The target was the exodeoxyribonuclease 7 small subunit from Coxiella burnetii.

Target sequence: MPRKKTENFNFEASLNELTALVEKLEQGDLTLEESLQNFERGVGLVRSCQQALSDAEQKVKVLINQDGAETLVPFELETKTD

Starting minibinder sequence: MQYVLLAILMALIIKLFKQVADDPDDIRDLERARRALRRFVRAIKEGDEEEIKKAVKEAKRPVKKIMKKLKEKFRELIEAQ

Structure prediction before any mutation:
Amino acid sequence: MPRKKTENFNFEASLNELTALVEKLEQGDLTLEESLQNFERGVGLVRSCQQALSDAEQKVKVLINQDGAETLVPFELETKTD
Amino acid sequence: MQYVLLAILMALIIKLFKQVADDPDDIRDLERARRALRRFVRAIKEGDEEEIKKAVKEAKRPVKKIMKKLKEKFRELIEAQ
């Protein structure tokens, strides 16, 4: 089990794909439907990248706190008070 | 139409970079991208096709730079684990 890889999301590949979508939309060879499909894909990639950044930042916060304070339970991002 | 969608996507990419921008160089790159995007949006609103093509090329450069920085920032976060 420890050899299981994190294959579901690749941040760098997602940003490379996002770059390609920017180029496709710029070229303007797409129909309206194709443009919307590429745009929707791009929005999904941005959302996934945002989540990955947030997760990575949270893990770094936990590691830093373990050195200088009482051990914290894993922190989950939940709906905050609105 | 594709230019409007592209402008929105660029804005989302800039917003994504804002989440990790923290030093003066990052803030400068963010501002350059935002300024170039504003020129691109203005060209779209004015409907000047030649200005749109010029402005999109000028916006691509800083947007690509912040995407490259996003890869570097993520790599640093993973390495800090």

All structures and binding outcomes here were computed, not measured.

On the first prediction, Lys57His would make binding weaker. The binder's Lys57, on helix 3, had only grazed target Glu26, and histidine found no steady partner. Nearby, binder Lys60 stopped packing against target Glu23, so the cost may have been indirect. The starting design remained the current lead.

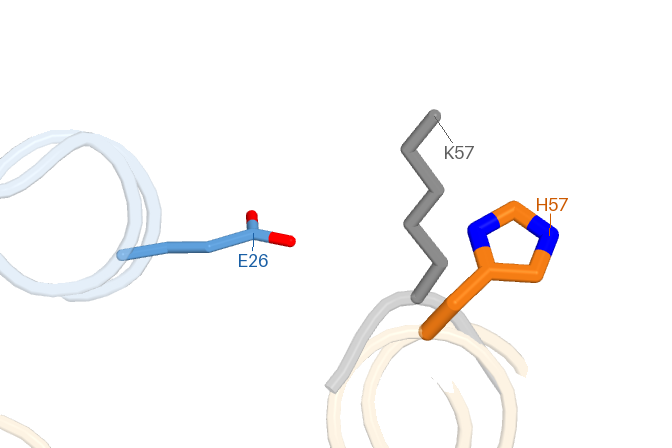
Lys57His beside target Glu26, with the old side chain gray, the new one orange and the target blue. The close-ups each come from a single predicted structure, whose polar contacts are dashed; the description keeps to bonds found in a majority of the models.

Next came Lys60Ala+Phe74Tyr, and predicted binding was essentially unaffected. On helix 3, Ala60 gave up salt bridges to target Glu23 and Glu26, while Tyr74 kept the ring against target Phe11, Ala52 and Leu53 and added a hydrogen bond to Asn8. A new bridge from binder Lys64 to target Glu26 may have compensated. Neither mutation was kept.

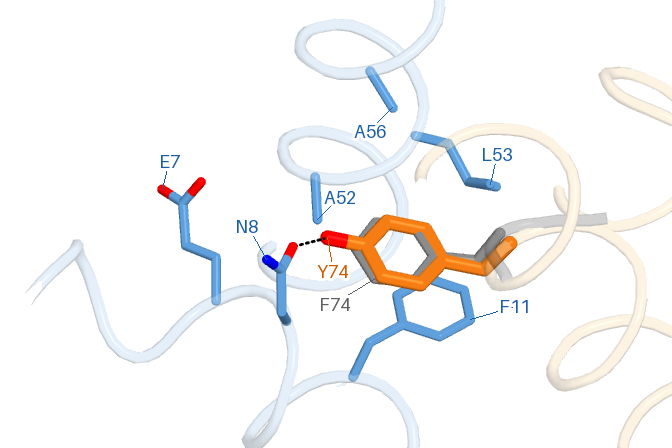
Phe74Tyr with target Asn8, Phe11, Ala52 and Leu53.

With Leu5Phe+Met67Leu+Phe74Tyr, modelled binding improved. Phe5, on helix 1, reached target Leu32 as well as Ser35, Leu36 and Phe39. Leu67 lay against target Leu18 and Thr19 as methionine had, and Tyr74 retained phenylalanine's partners. All three kept hydrophobic surface against largely nonpolar patches, but none could be credited alone. This variant became the current lead.

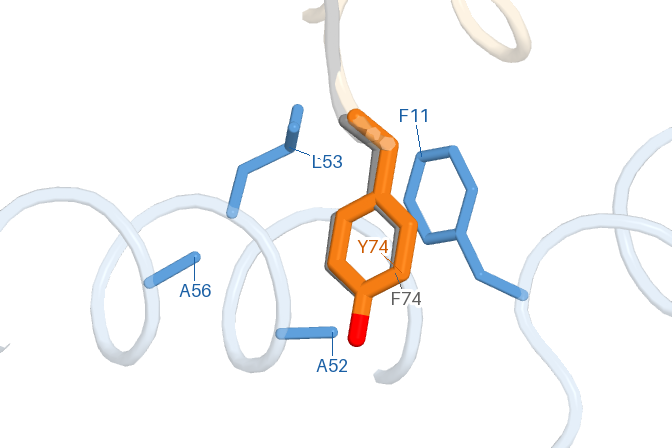
Phe74Tyr among target Phe11, Ala52, Leu53 and Ala56.

Leu9Trp was predicted to make binding far weaker. Leucine had sat on helix 1 against target Phe39 and Gly42, whereas the tryptophan variant could not be placed reliably on the target. Glycine lets a neighbouring helix approach closely, so the indole probably lacked room.

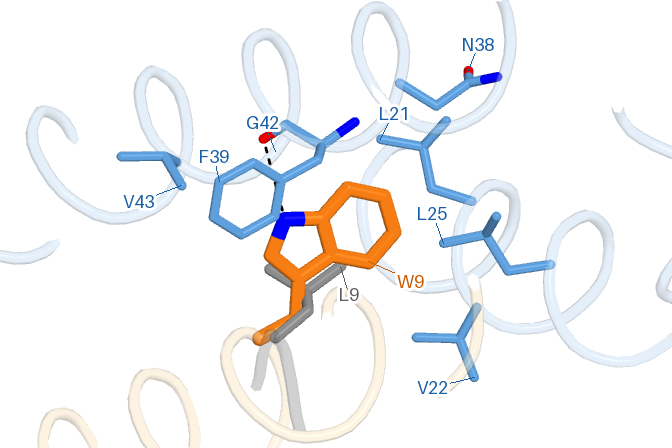
Leu9Trp with target Leu25, Phe39, Gly42 and Val43.

Gln81Asn was examined next, and computed binding was greatly diminished. The binder's terminal glutamine had both hydrogen bonded to and rested against target Lys59. Asparagine, one methylene shorter, kept only the packing. Lost reach was a plausible cause, though the contacts hardly explained so large a drop.

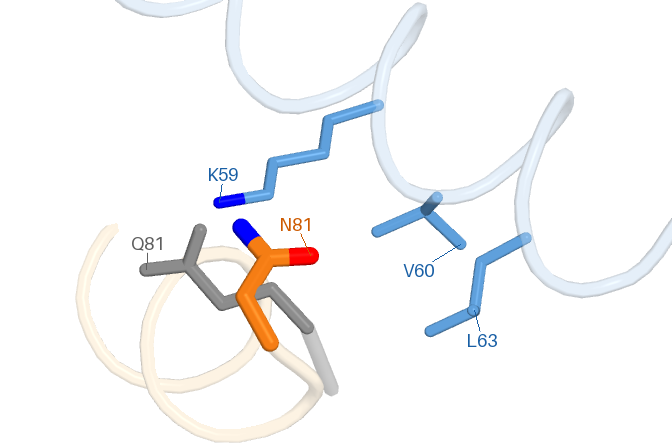
Gln81Asn near target Lys59, Val60 and Leu63.

With Leu6Asp+Lys45Glu+Lys64Leu, predicted binding weakened sharply. Leu6, on helix 1, had covered target Val22, Leu25 and Glu26, but aspartate touched only Leu25. Leu64, on helix 3, traded a salt bridge to target Glu23 for wider packing, and position 45 on helix 2 stayed off the interface. A carboxylate beside greasy and acidic residues looked unfavorable, although this variant did not isolate it.

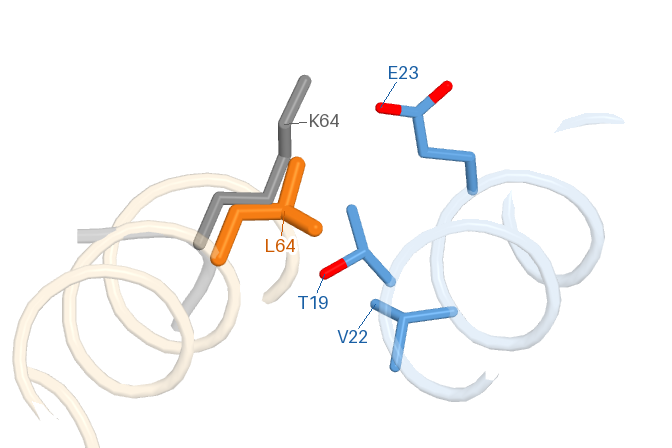
Lys64Leu with target Thr19, Val22 and Glu23.

According to the model, Asp29Ala+Lys60Ala would make binding weaker. Position 29, on helix 2, had no steady target contact in either form. Lys60 had lain along target Val22, Glu23 and Glu26 and paired with both acids, while alanine merely touched Glu26. The missing charge pairs seemed the likelier cause.

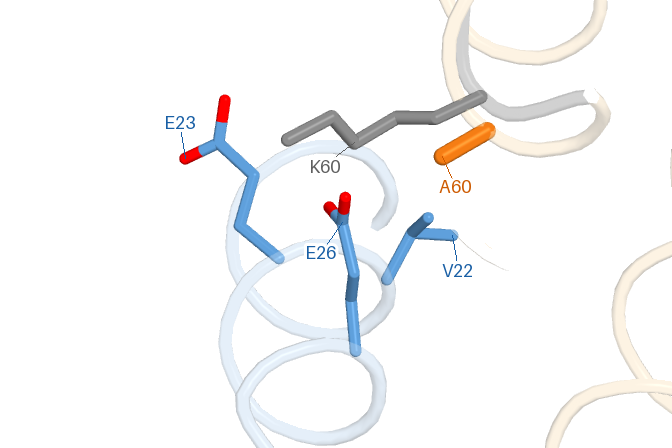
Lys60Ala facing target Val22, Glu23 and Glu26.

The next variant carried Leu12Ala+Lys60Ala, and expected binding was diminished. Ala12, on helix 1, still met target Val46, though with less hydrophobic surface to offer. Ala60 again lost both salt bridges and only brushed target Val22 and Glu26. Either truncation could have contributed, and the current lead stood.

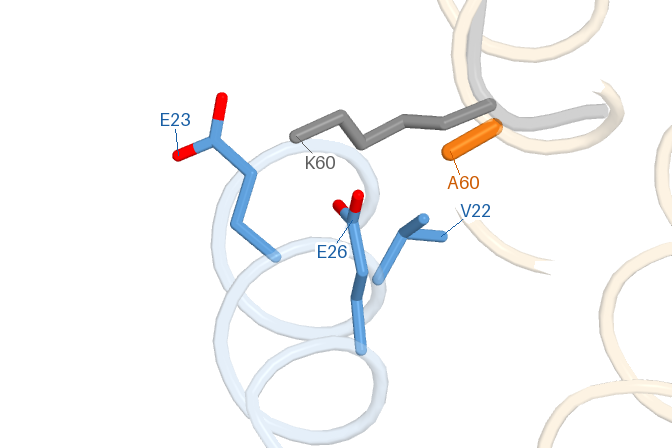
Lys60Ala alongside target Val22, Glu23 and Glu26.

With Phe5Leu+Ile8Arg, computed binding improved. The restored Leu5 let go of target Leu32 but held Ser35, Leu36 and Phe39. One turn along helix 1, Arg8 leaned on target Phe39 as isoleucine had. Arginine can lie favorably against an aromatic ring, but the contacts did not explain the gain. This became the current lead, with Leu67 and Tyr74 retained.

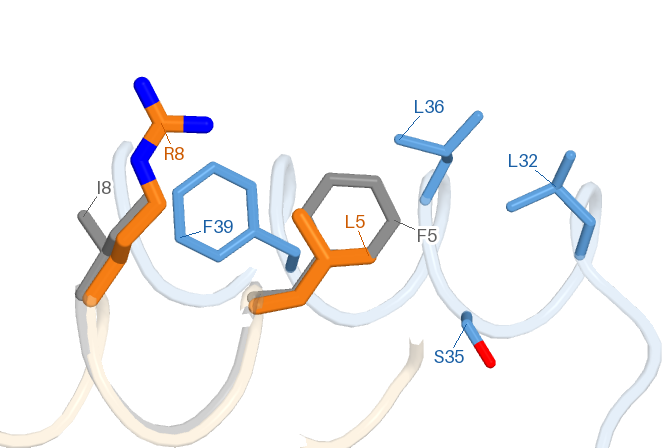
Phe5Leu+Ile8Arg with target Leu32, Ser35, Leu36 and Phe39.

On the next prediction, Phe40Tyr would leave binding about the same. Neither ring at this helix 2 position made steady contact with the target, so the added hydroxyl presumably had nothing to engage there. The mutation was not carried forward.

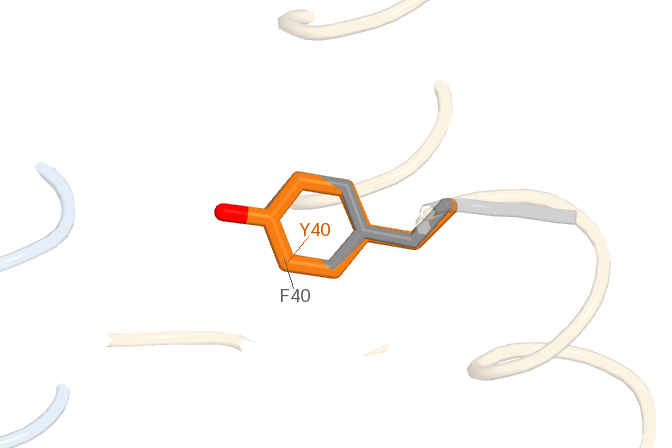
Phe40Tyr, with no target residue close enough to draw.

Leu6Asp+Ala80Leu was then examined, and modelled binding was reduced. Asp6 again lost target Val22 and Glu26, and binder Leu9 came away from target Phe39. At the end of helix 3, Leu80 settled against target Val60, which alanine had only skimmed. Both variants containing Asp6 had now fared poorly, which suggested that this site preferred a hydrophobic residue.

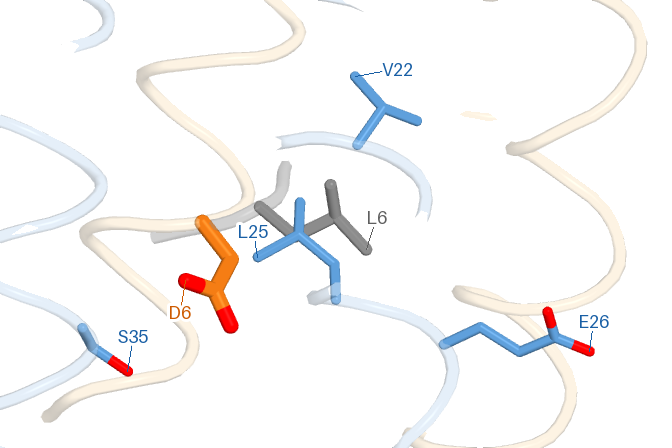
Leu6Asp with target Val22, Leu25, Glu26 and Ser35.

With Val56Lys+Ala80Leu, predicted binding improved slightly. Val56, on helix 3, had simply rested against target Glu26, while lysine added a salt bridge to it and a hydrogen bond to its backbone. Leu80 again met target Val60. Both changes looked chemically well matched, though their shares could not be separated, and both entered the current lead.

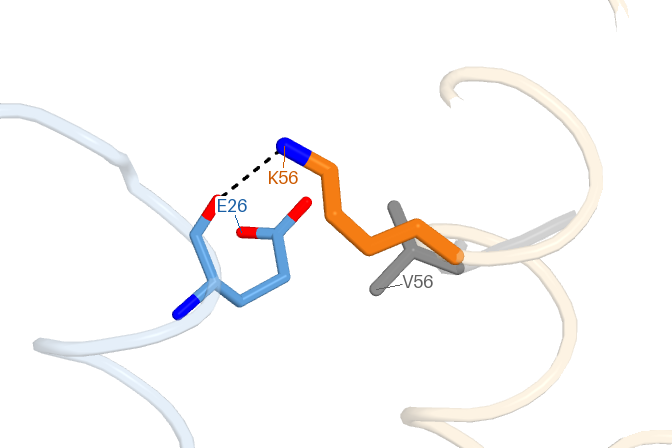
Val56Lys next to target Glu26.

Gln19Gly+Lys64Ala was expected to make binding weaker. Gln19, on helix 1, had hydrogen bonded to target Ser54 and Glu57, and glycine kept neither bond. Ala64 lost both the packing against target Thr19 and the bridge to Glu23. Either loss might have mattered, as might glycine's tendency to loosen a helix.

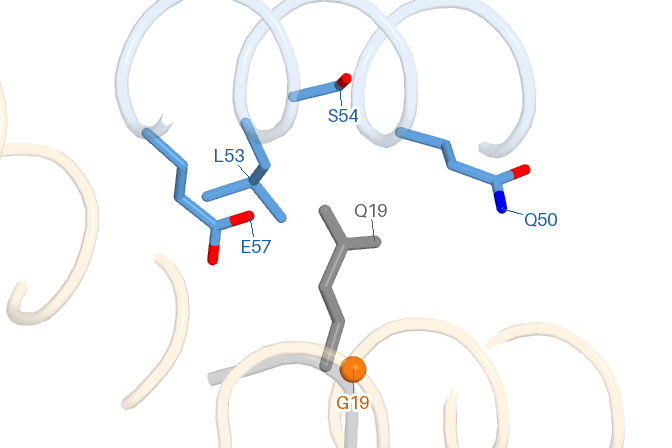
Gln19Gly with target Gln50, Leu53, Ser54 and Glu57.

Leu77Trp followed, and computed binding was diminished by it. On helix 3, tryptophan kept leucine's contacts with target Ala56 and Glu57 and added Leu53. However, binder Tyr74 lost target Ala52, binder Leu80 lost target Val60, and binder Gln19 lost its hydrogen bond to target Glu57. The larger ring apparently gained its contact at its neighbours' expense.

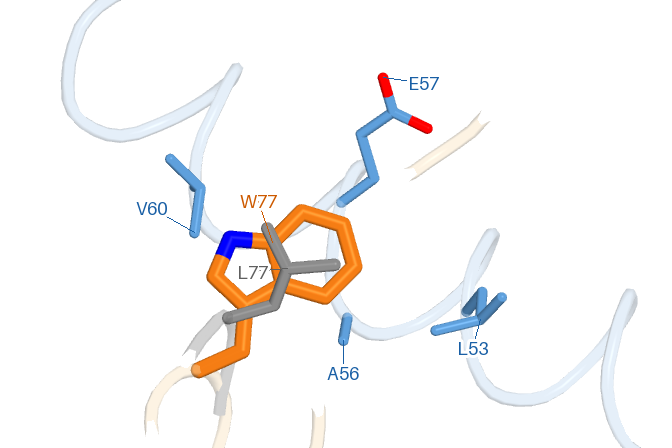
Leu77Trp among target Leu53, Ala56, Glu57 and Val60.

With Gln81Asn, now tried on the newer lead, modelled binding weakened slightly. Here glutamine had hydrogen bonded to the backbone of target Ala56 and touched Lys59 and Leu63, while asparagine kept only Leu63. The penalty was much smaller than before, but both times the shorter amide lost a hydrogen bond.

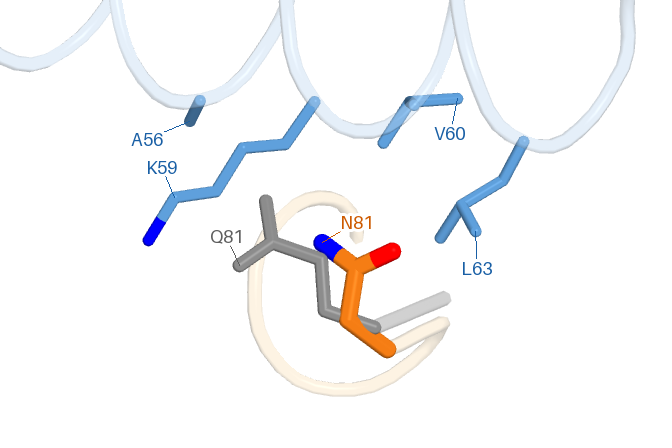
Gln81Asn with target Ala56, Lys59, Val60 and Leu63.

By prediction, Lys64Leu alone would make binding slightly stronger. Leucine gave up the salt bridge to target Glu23, kept Thr19 and gained Val22, so nonpolar packing seemed worth a little more here than the charge pair. This also suggested that Leu64 had not driven the earlier drop with Leu6Asp+Lys45Glu+Lys64Leu. The variant became the current lead.

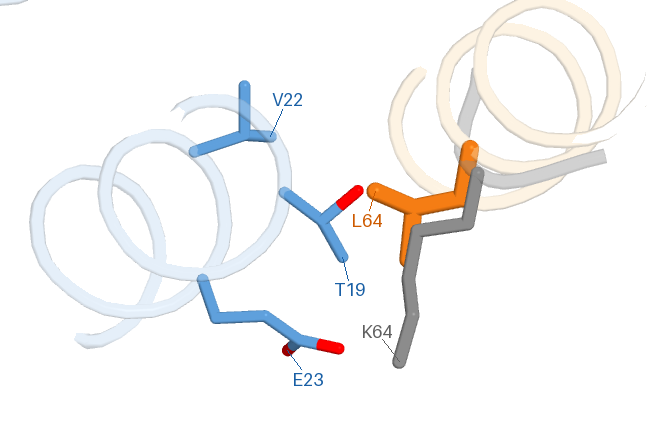
Lys64Leu beside target Thr19, Val22 and Glu23.

Asp29Ala+Lys45Glu+Lys60Ala was examined next, and predicted binding was diminished. Neither helix 2 position held a steady target contact before or after. Lys60 had packed against and paired with target Glu26, which alanine scarcely reached. That loss was the most direct explanation, although effects from the other charge changes could not be excluded.

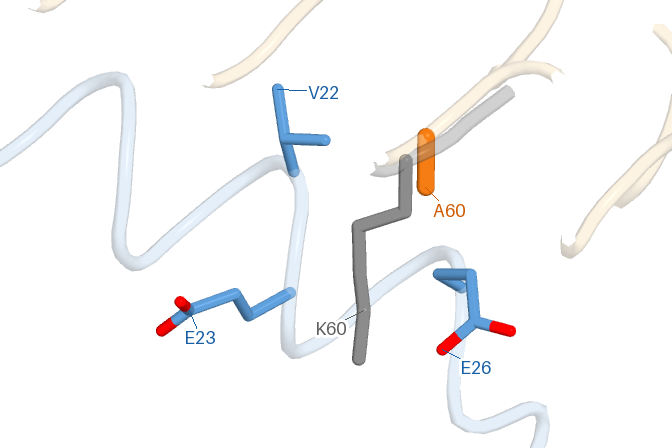
Lys60Ala near target Val22, Glu23 and Glu26.

With Lys60Ala+Gln81Asn, computed binding weakened greatly. Ala60 again dropped the bridge to target Glu26. Asn81 hydrogen bonded to target Lys59 in place of glutamine's bond to the Ala56 backbone, so the shorter amide could still find a partner. That bond apparently did not make up for the losses, though the damage could not be divided between the mutations.

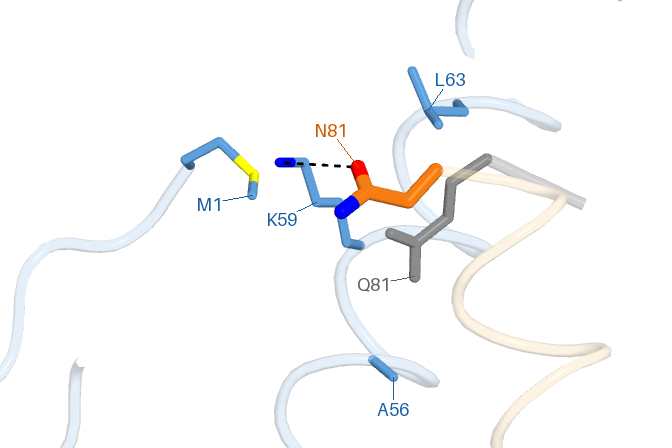
Gln81Asn near target Ala56, Lys59 and Leu63.

The best design overall was therefore the lead that emerged from Lys64Leu alone. It differed from the start by Ile8Arg+Val56Lys+Lys64Leu+Met67Leu+Phe74Tyr+Ala80Leu, was predicted to bind far better, and had a confidently modelled interface.

Final sequence: MQYVLLARLMALIIKLFKQVADDPDDIRDLERARRALRRFVRAIKEGDEEEIKKAKKEAKRPVLKILKKLKEKYRELIELQ

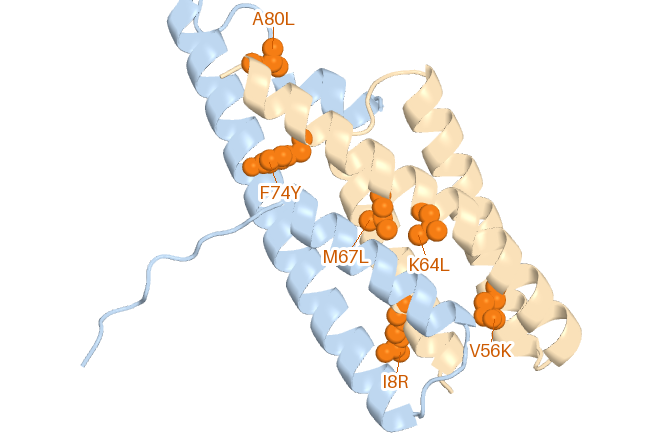
The whole final complex, with the target pale blue, the binder pale orange and side chains that differ from the start as orange spheres.

Taken together, the predictions favored a binder whose helices 1 and 3 laid mostly medium-sized hydrophobic side chains along the target's helices. On helix 1, binder Leu5, Leu6 and Leu9 covered the target's Val22, Leu25, Leu36 and Phe39, with binder Arg8 also against that ring. Binder Leu12, Leu16 and Val20 continued the strip from target Val46 to Leu53. On helix 3, binder Leu64, Leu67 and Leu70 followed the target from Leu15 to Val22, an aromatic ring at binder position 74 met target Phe11, Ala52 and Leu53, and binder Leu77 and Leu80 reached target Ala56 and Val60.

Around that core, the predictions favored lysines at binder positions 56 and 60 facing target Glu26, and glutamines at 19 and 81 for hydrogen bonds. Binder Lys71 and Arg75 engaged target Asn16 and Glu12 but were never varied. The models disfavored tryptophan at 9 or 77, histidine at 57 and asparagine at 81, each tested alone. Aspartate at 6, glycine at 19 and alanine at 60 also looked best avoided, although that evidence came only from combinations, and one Ala60 variant held steady. The helix 2 positions tested never engaged the target, and no variant that changed them improved predicted binding.